The target is the Holliday junction branch migration complex subunit RuvA from Petrotoga mobilis.

Target sequence: MIRKINATIEDFEDEKVLIKIGVLTLEAYPSLNVIRYFKKGDQYEFFASLEISEWNTSLYIFKDKIERDVFESLKKVSKIGPRIASKILRKTDAEEFIQMINSQDTALLSSLPGIGKKTAERLISELSNSFSAYSTGADTQSYGNNNLKEAIEALETLGFQRYEIMKVIGQLDLEDLKTEEIIKECLTRL

Starting minibinder sequence: SRYMLMKLAYIVKRMVKAHPDSKPGKRLIERLFRQAERYLKNGKDALATANLKEILRIIVREA

Folding the sequences together gives this model.
Amino acid sequence: MIRKINATIEDFEDEKVLIKIGVLTLEAYPSLNVIRYFKKGDQYEFFASLEISEWNTSLYIFKDKIERDVFESLKKVSKIGPRIASKILRKTDAEEFIQMINSQDTALLSSLPGIGKKTAERLISELSNSFSAYSTGADTQSYGNNNLKEAIEALETLGFQRYEIMKVIGQLDLEDLKTEEIIKECLTRL
Amino acid sequence: SRYMLMKLAYIVKRMVKAHPDSKPGKRLIERLFRQAERYLKNGKDALATANLKEILRIIVREA
Repeated sequence: MIRKINATIEDFEDEKVLIKIGVLTLEAYPSLNVIRYFKKGDQYEFFASLEISEWNTSLYIFKDKIERDVFESLKKVSKIGPRIASKILRKTDAEEFIQMINSQDTALLSSLPGIGKKTAERLISELSNSFSAYSTGADTQSYGNNNLKEAIEALETLGFQRYEIMKVIGQLDLEDLKTEEIIKECLTRL
Repeated sequence: SRYMLMKLAYIVKRMVKAHPDSKPGKRLIERLFRQAERYLKNGKDALATANLKEILRIIVREA
């Protein structure tokens, strides 16, 4: 029904965002990348899903098409509605979620808020076929930006300071390296 | 955050799988990773982190 919205972000509230379209202010549930990259006061084009049920009407907004596509797949899973699907994608990068499903990592999936072991197993069972196309490597061609970010986050989780990490990274040629390779190169020098 | 620790564990899992069978630390890092998974399941995040660090130290040493 509604696929895209051009609107100005008026405010962020708890788990919702207020967006202004002309004289109307709408509340919507944002994706992770809306929260991370979009700023109050600025105008953006959002991918969107308007969810209408007997009991509720809710608007969900996304920065990227892949976020909306994963949302649409998630909400079709038994006992997963739009609200839970939105919560998952507000806490987890959509591409990382796809990889969790494709690697059948029940433990990692069950670490997400609101996701138990049974729900994680259901997600894997119902989504593996839909997500298998993403495991071909077509989306992995953006490795440079995502791989470096992922490696920095991993090193910070190990206890290194971002300043230390960035100093080492500045000494290295990390183009075309996978996350694991970047971590190994950094750990050799840290 | 527990979410970030689980992301780290996922990366380390791939690194353990990719570590050559010919390297002397292969069996040890596999054992350490299974132990880290048990620690994570039981909420022992500090112990899991210590295991993940040791796994990475071995992988780097044998690289």

All structures and outcomes here are computed predictions, with nothing measured in the laboratory.

The first variant changes binder methionine 4 to proline in helix 1 and arginine 27 to lysine in helix 2. Met4 rests against target Glu153, while Arg27 has no lasting contact with the target. In silico, the pair should raise affinity slightly, and it becomes the current lead. Pro4 only grazes target Thr157 and Lys27 stays out of the interface, but binder Lys7 gains a salt bridge to target Glu150. Proline is often tolerated in the first turn of a helix and may help seat this one, although neither swap is tested alone.

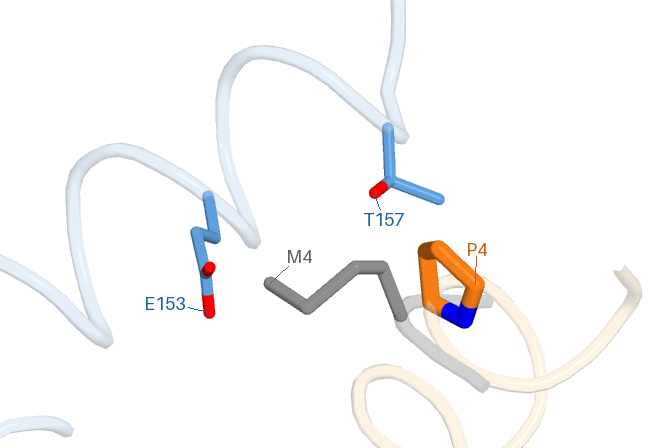
Methionine 4 to proline beside target Glu153 and Thr157, with the old side chain in gray, the new one in orange and target residues in blue. The close-ups each come from a single predicted structure, whose polar contacts are dashed; the discussion ignores those that don't recur across predictions.

The next variant swaps tyrosine 10 to lysine in helix 1 and leucine 56 to glycine in helix 3. Tyr10 lies against target Glu96 and Leu108, and Leu56 against target Leu158 and Leu187. When these swaps are modeled, the complex is destabilized, so the current lead stands. Lys10 still reaches Leu108 and forms a salt bridge with target Asp105, but Gly56 merely brushes Leu187. Glycine removes a hydrophobic side chain and tends to loosen helices, a plausible cost that may add to the loss of the tyrosine ring.

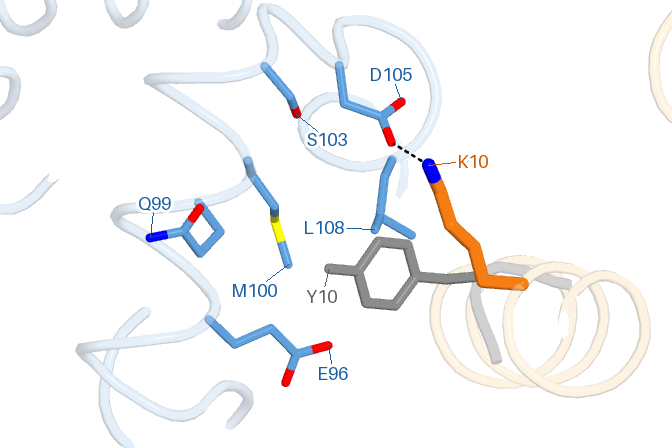
Tyrosine 10 to lysine, with target residues including Glu96, Asp105 and Leu108.

Tyrosine 10 to lysine is then paired with proline 4 to asparagine. In the current lead, Tyr10 meets target Glu96 and Leu108, and Pro4 lightly touches target Thr157. Introduced into this binder, the pair is a slight setback for predicted binding and is dropped. Asn4 touches Thr157 just as lightly, while Lys10 makes a hydrogen bond to target Ser103 and a salt bridge to Asp105. Binder Met6, however, loses target Ala107 and Ser111, so the new polar contacts may not repay the packing given up nearby.

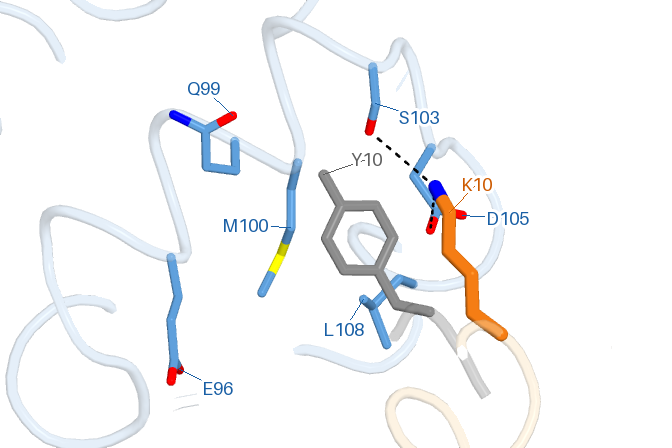
Tyrosine 10 to lysine, shown with target Glu96, Ser103, Asp105 and Leu108.

Another variant combines methionine 6 to arginine with tyrosine 10 to lysine. Met6, a helical turn before Tyr10, covers target Ala107, Leu108 and Ser111, while Tyr10 contacts Glu96 and Leu108. When both swaps are applied, contact with the target is expected to weaken, and neither is kept. Neither new residue holds a stable contact, and binder Lys7 loses its salt bridge to target Glu96. Two flexible, charged side chains are probably poor partners for the nonpolar patch around Leu108.

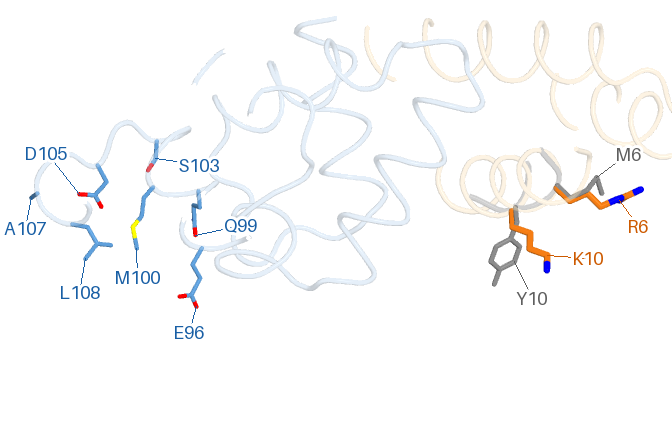
Methionine 6 to arginine and tyrosine 10 to lysine, with target residues including Asp105, Ala107 and Leu108.

Also in helix 1, leucine 8 to valine is tried with methionine 15 to isoleucine. Leu8 sits against target Ala154, Thr157 and Leu158, and Met15 lies along target Glu180 and Lys184. In silico, these swaps should lower affinity sharply, leaving the current lead in place. Val8 keeps the same partners, but Ile15 no longer reaches Lys184, and binder Tyr3 and Met6 lose some packing. Both new residues branch at the beta carbon, with less reach and less preference for a helix than those they replace, which may disturb how helix 1 lies on the target.

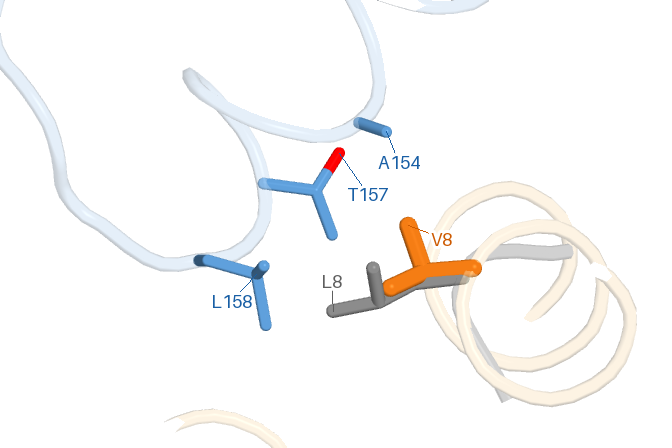
Leucine 8 to valine, with target Ala154, Thr157 and Leu158.

A single swap follows, methionine 15 to arginine, at the residue that spans target Glu180 and Lys184. When it is modeled, the complex is greatly destabilized, and the swap is discarded. The prediction yields no reliable placement, so there are no new contacts to interpret. Arginine might seem suited to Glu180, but it would also bring positive charge near Lys184, and this site may prefer an uncharged chain that can lie along the carbon stems of both.

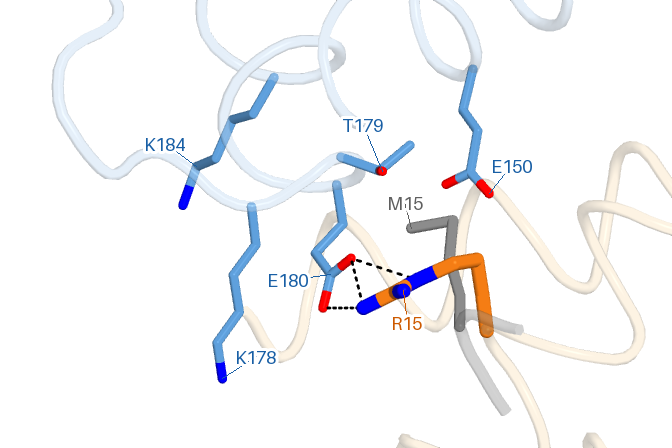
Methionine 15 to arginine, with target residues including Glu180 and Lys184.

At the neighboring position, arginine 14 to serine replaces a residue that forms a salt bridge with target Glu180. In this binder, the swap is a predicted setback for binding and is not carried forward. Ser14 makes a hydrogen bond to the same glutamate, but a short, neutral hydroxyl group probably cannot match the attraction between opposite charges.

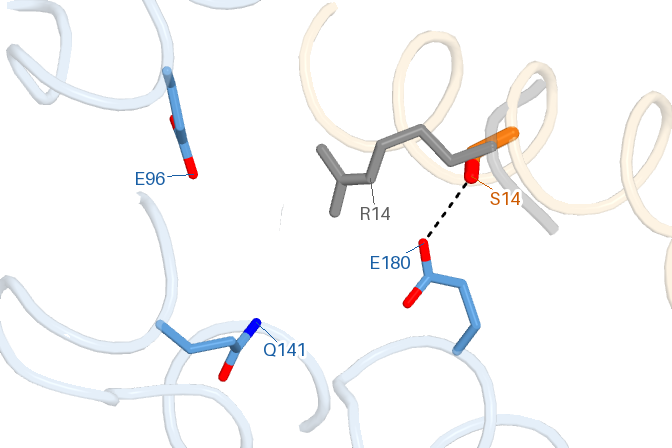
Arginine 14 to serine, with target Glu96, Gln141 and Glu180.

The next variant joins methionine 6 to leucine in helix 1 with valine 60 to tyrosine in helix 3. Met6 contacts target Ala107, Leu108 and Ser111, and Val60 nestles against target Leu187 and Thr188. With both swaps applied, contact with the target is predicted to weaken greatly, so the current lead is retained. Neither new residue can be placed with confidence. A tyrosine ring may be too large for the space valine fills, or leucine may fit less well than flexible methionine, and the two effects cannot be separated.

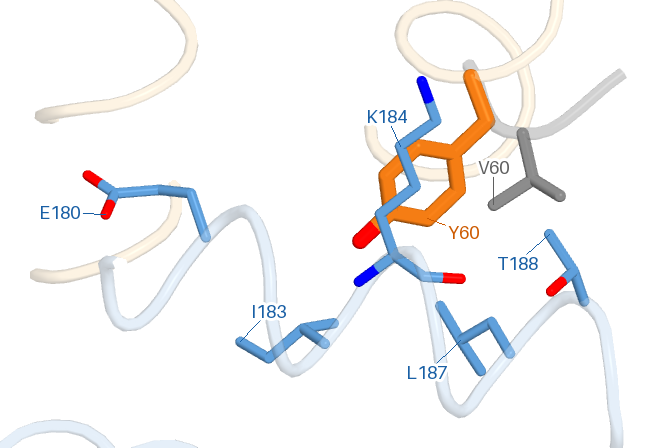
Valine 60 to tyrosine, with target residues including Lys184, Leu187 and Thr188.

Tyrosine 10 to arginine is then combined with threonine 49 to isoleucine. Tyr10 leans on target Glu96 and Leu108, while Thr49, in helix 3, only skims target Thr157. In silico, the pair should raise affinity for the target, and this variant becomes the current lead. Arg10 forms a salt bridge with target Asp105, Ile49 lightly touches Thr157 and Leu158, and binder Tyr3 gains packing against target Thr92 and Leu108. The benefit could come from the charge pair, from a more hydrophobic residue beside Leu158, or from both.

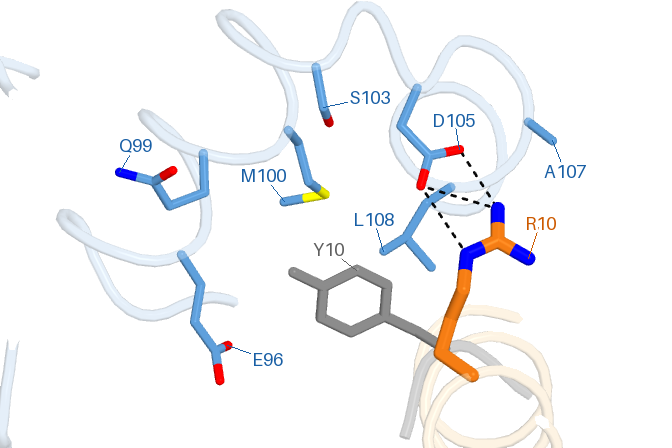
Tyrosine 10 to arginine, with target residues including Glu96, Asp105 and Leu108.

On this background, alanine 9 to methionine alters a helix 1 residue with no persistent target contact. When the swap is modeled, the complex is essentially unaffected, and Ala9 stays. Met9 finds no partner either, presumably because it points away from the target, and the contacts gained and lost elsewhere appear to balance.

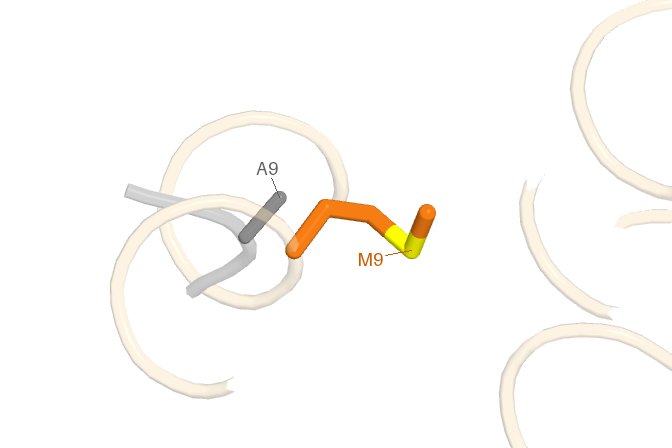
Alanine 9 to methionine, with no target residue close enough to draw.

Arginine 10 to lysine changes only the residue that pairs with target Asp105. Introduced into the current lead, it is a setback for predicted binding, so Arg10 remains. Lys10 touches Asp105 without forming the salt bridge, and binder Tyr3 loses target Thr92 and Leu112. Positive charge alone therefore seems insufficient. Lysine does bridge to Asp105 in some earlier variants, but arginine's longer reach and broad guanidinium group may make the pairing easier to reconcile with the other contacts of helix 1.

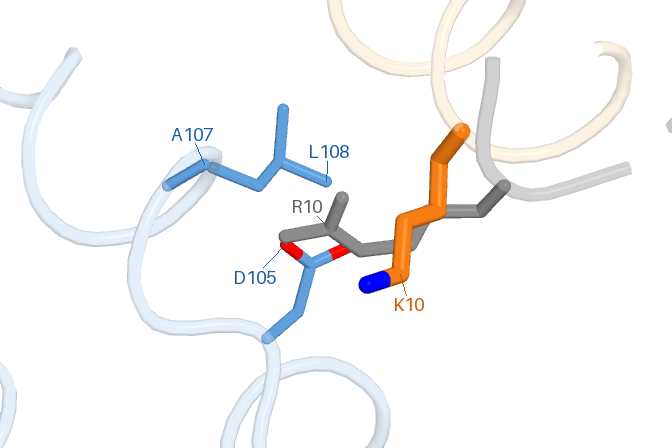
Arginine 10 to lysine, with target Asp105, Ala107 and Leu108.

Leucine 8 to isoleucine comes together with lysine 53 to isoleucine. Leu8 contacts target Ala154, Thr157 and Leu158, and Lys53 reaches Leu158 from helix 3. When these swaps are applied, modeled contact with the target should weaken markedly, and both are dropped. Each isoleucine keeps its predecessor's partners, so the direct contacts do not explain the result, although binder Leu5, Ile11 and Leu56 lose some packing. Both variants with a beta-branched residue at position 8 fare very poorly, which suggests that leucine's shape matters, but each carries a second swap.

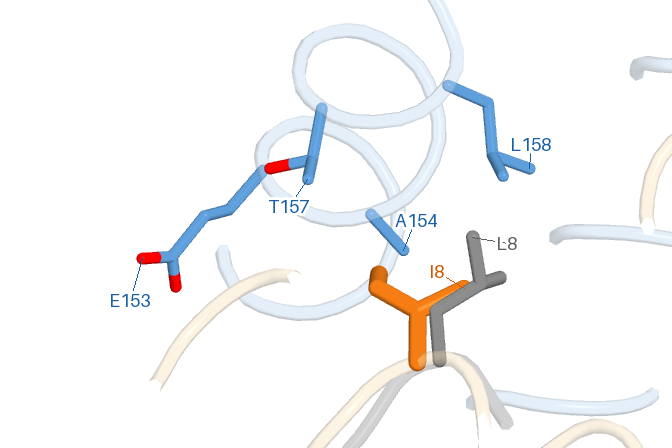
Leucine 8 to isoleucine, with target Glu153, Ala154, Thr157 and Leu158.

Near the start of helix 1, arginine 2 to lysine replaces a residue in glancing contact with target Ser111. In silico, the swap should not appreciably alter affinity, and the current lead keeps Arg2. Lys2 has the same charge and the same marginal contact, which probably leaves the target little to distinguish.

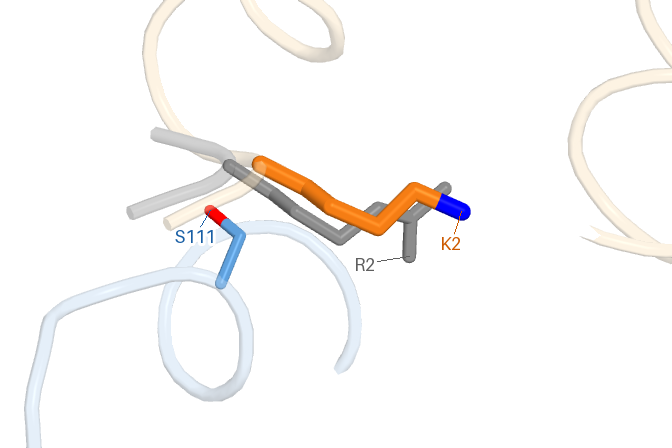
Arginine 2 to lysine, with target Ser111.

In helix 3, glutamate 54 to arginine reverses the charge of a residue that has no regular partner on the target. When this swap is modeled, the complex is slightly stabilized, and the variant becomes the current lead. Arg54 makes no lasting contact itself, but binder Ile49 settles against target Leu158, binder Lys53 meets target Phe160, and binder Arg57 hydrogen bonds to the backbone of target Leu187. The effect seems indirect, perhaps a small shift of helix 3 or a better match of overall charge to the acidic residues of the site.

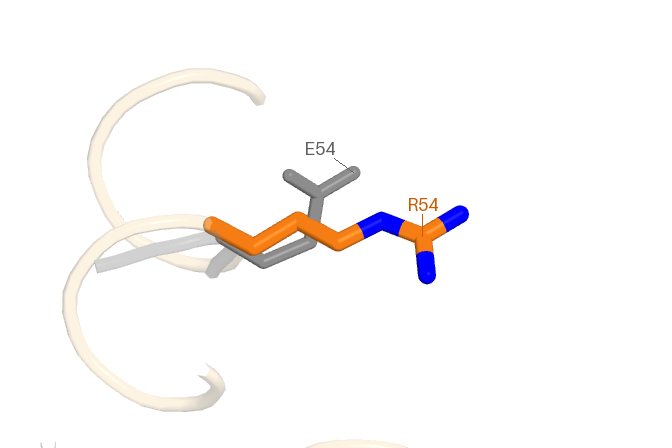
Glutamate 54 to arginine, with no target residue near enough to be shown.

That variant is the best overall, with predicted binding far better than that of the starting design. It carries methionine 4 to proline, tyrosine 10 to arginine, arginine 27 to lysine, threonine 49 to isoleucine and glutamate 54 to arginine.

Final sequence: SRYPLMKLARIVKRMVKAHPDSKPGKKLIERLFRQAERYLKNGKDALAIANLKRILRIIVREA

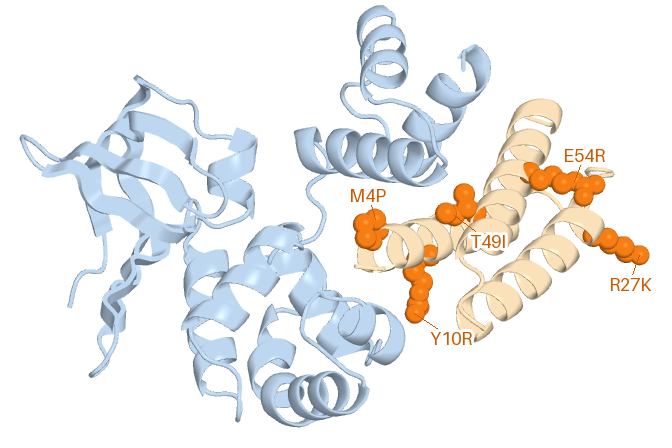
The whole final complex, with the target in pale blue, the binder in pale orange and the side chains that differ from the start as orange spheres.

Against this target, the predictions favor long, positively charged side chains along binder helix 1: Lys7 for target Glu96, Glu150 and Glu153, Arg10 for Asp105, and Arg14 for Glu180. Single swaps support arginine over lysine at position 10 and over serine at position 14. Around these charges, the predictions favor close, mostly nonpolar packing. Binder Tyr3 and Met6 cover the target region around Leu108 and Ser111, binder Leu8, Ile49, Leu56, Val60 and the stem of Lys53 cover the surface around target Leu158 and Leu187, and flexible Met15 lies along target Glu180 and Lys184. Binder positions 2 and 9 tolerate the swaps tried, and position 54 slightly prefers arginine to glutamate.

The clearest change to avoid is arginine at position 15. On the less certain evidence of paired swaps, the predictions also disfavor beta-branched residues at position 8, replacement of Met6, glycine at position 56 and a bulky ring at position 60.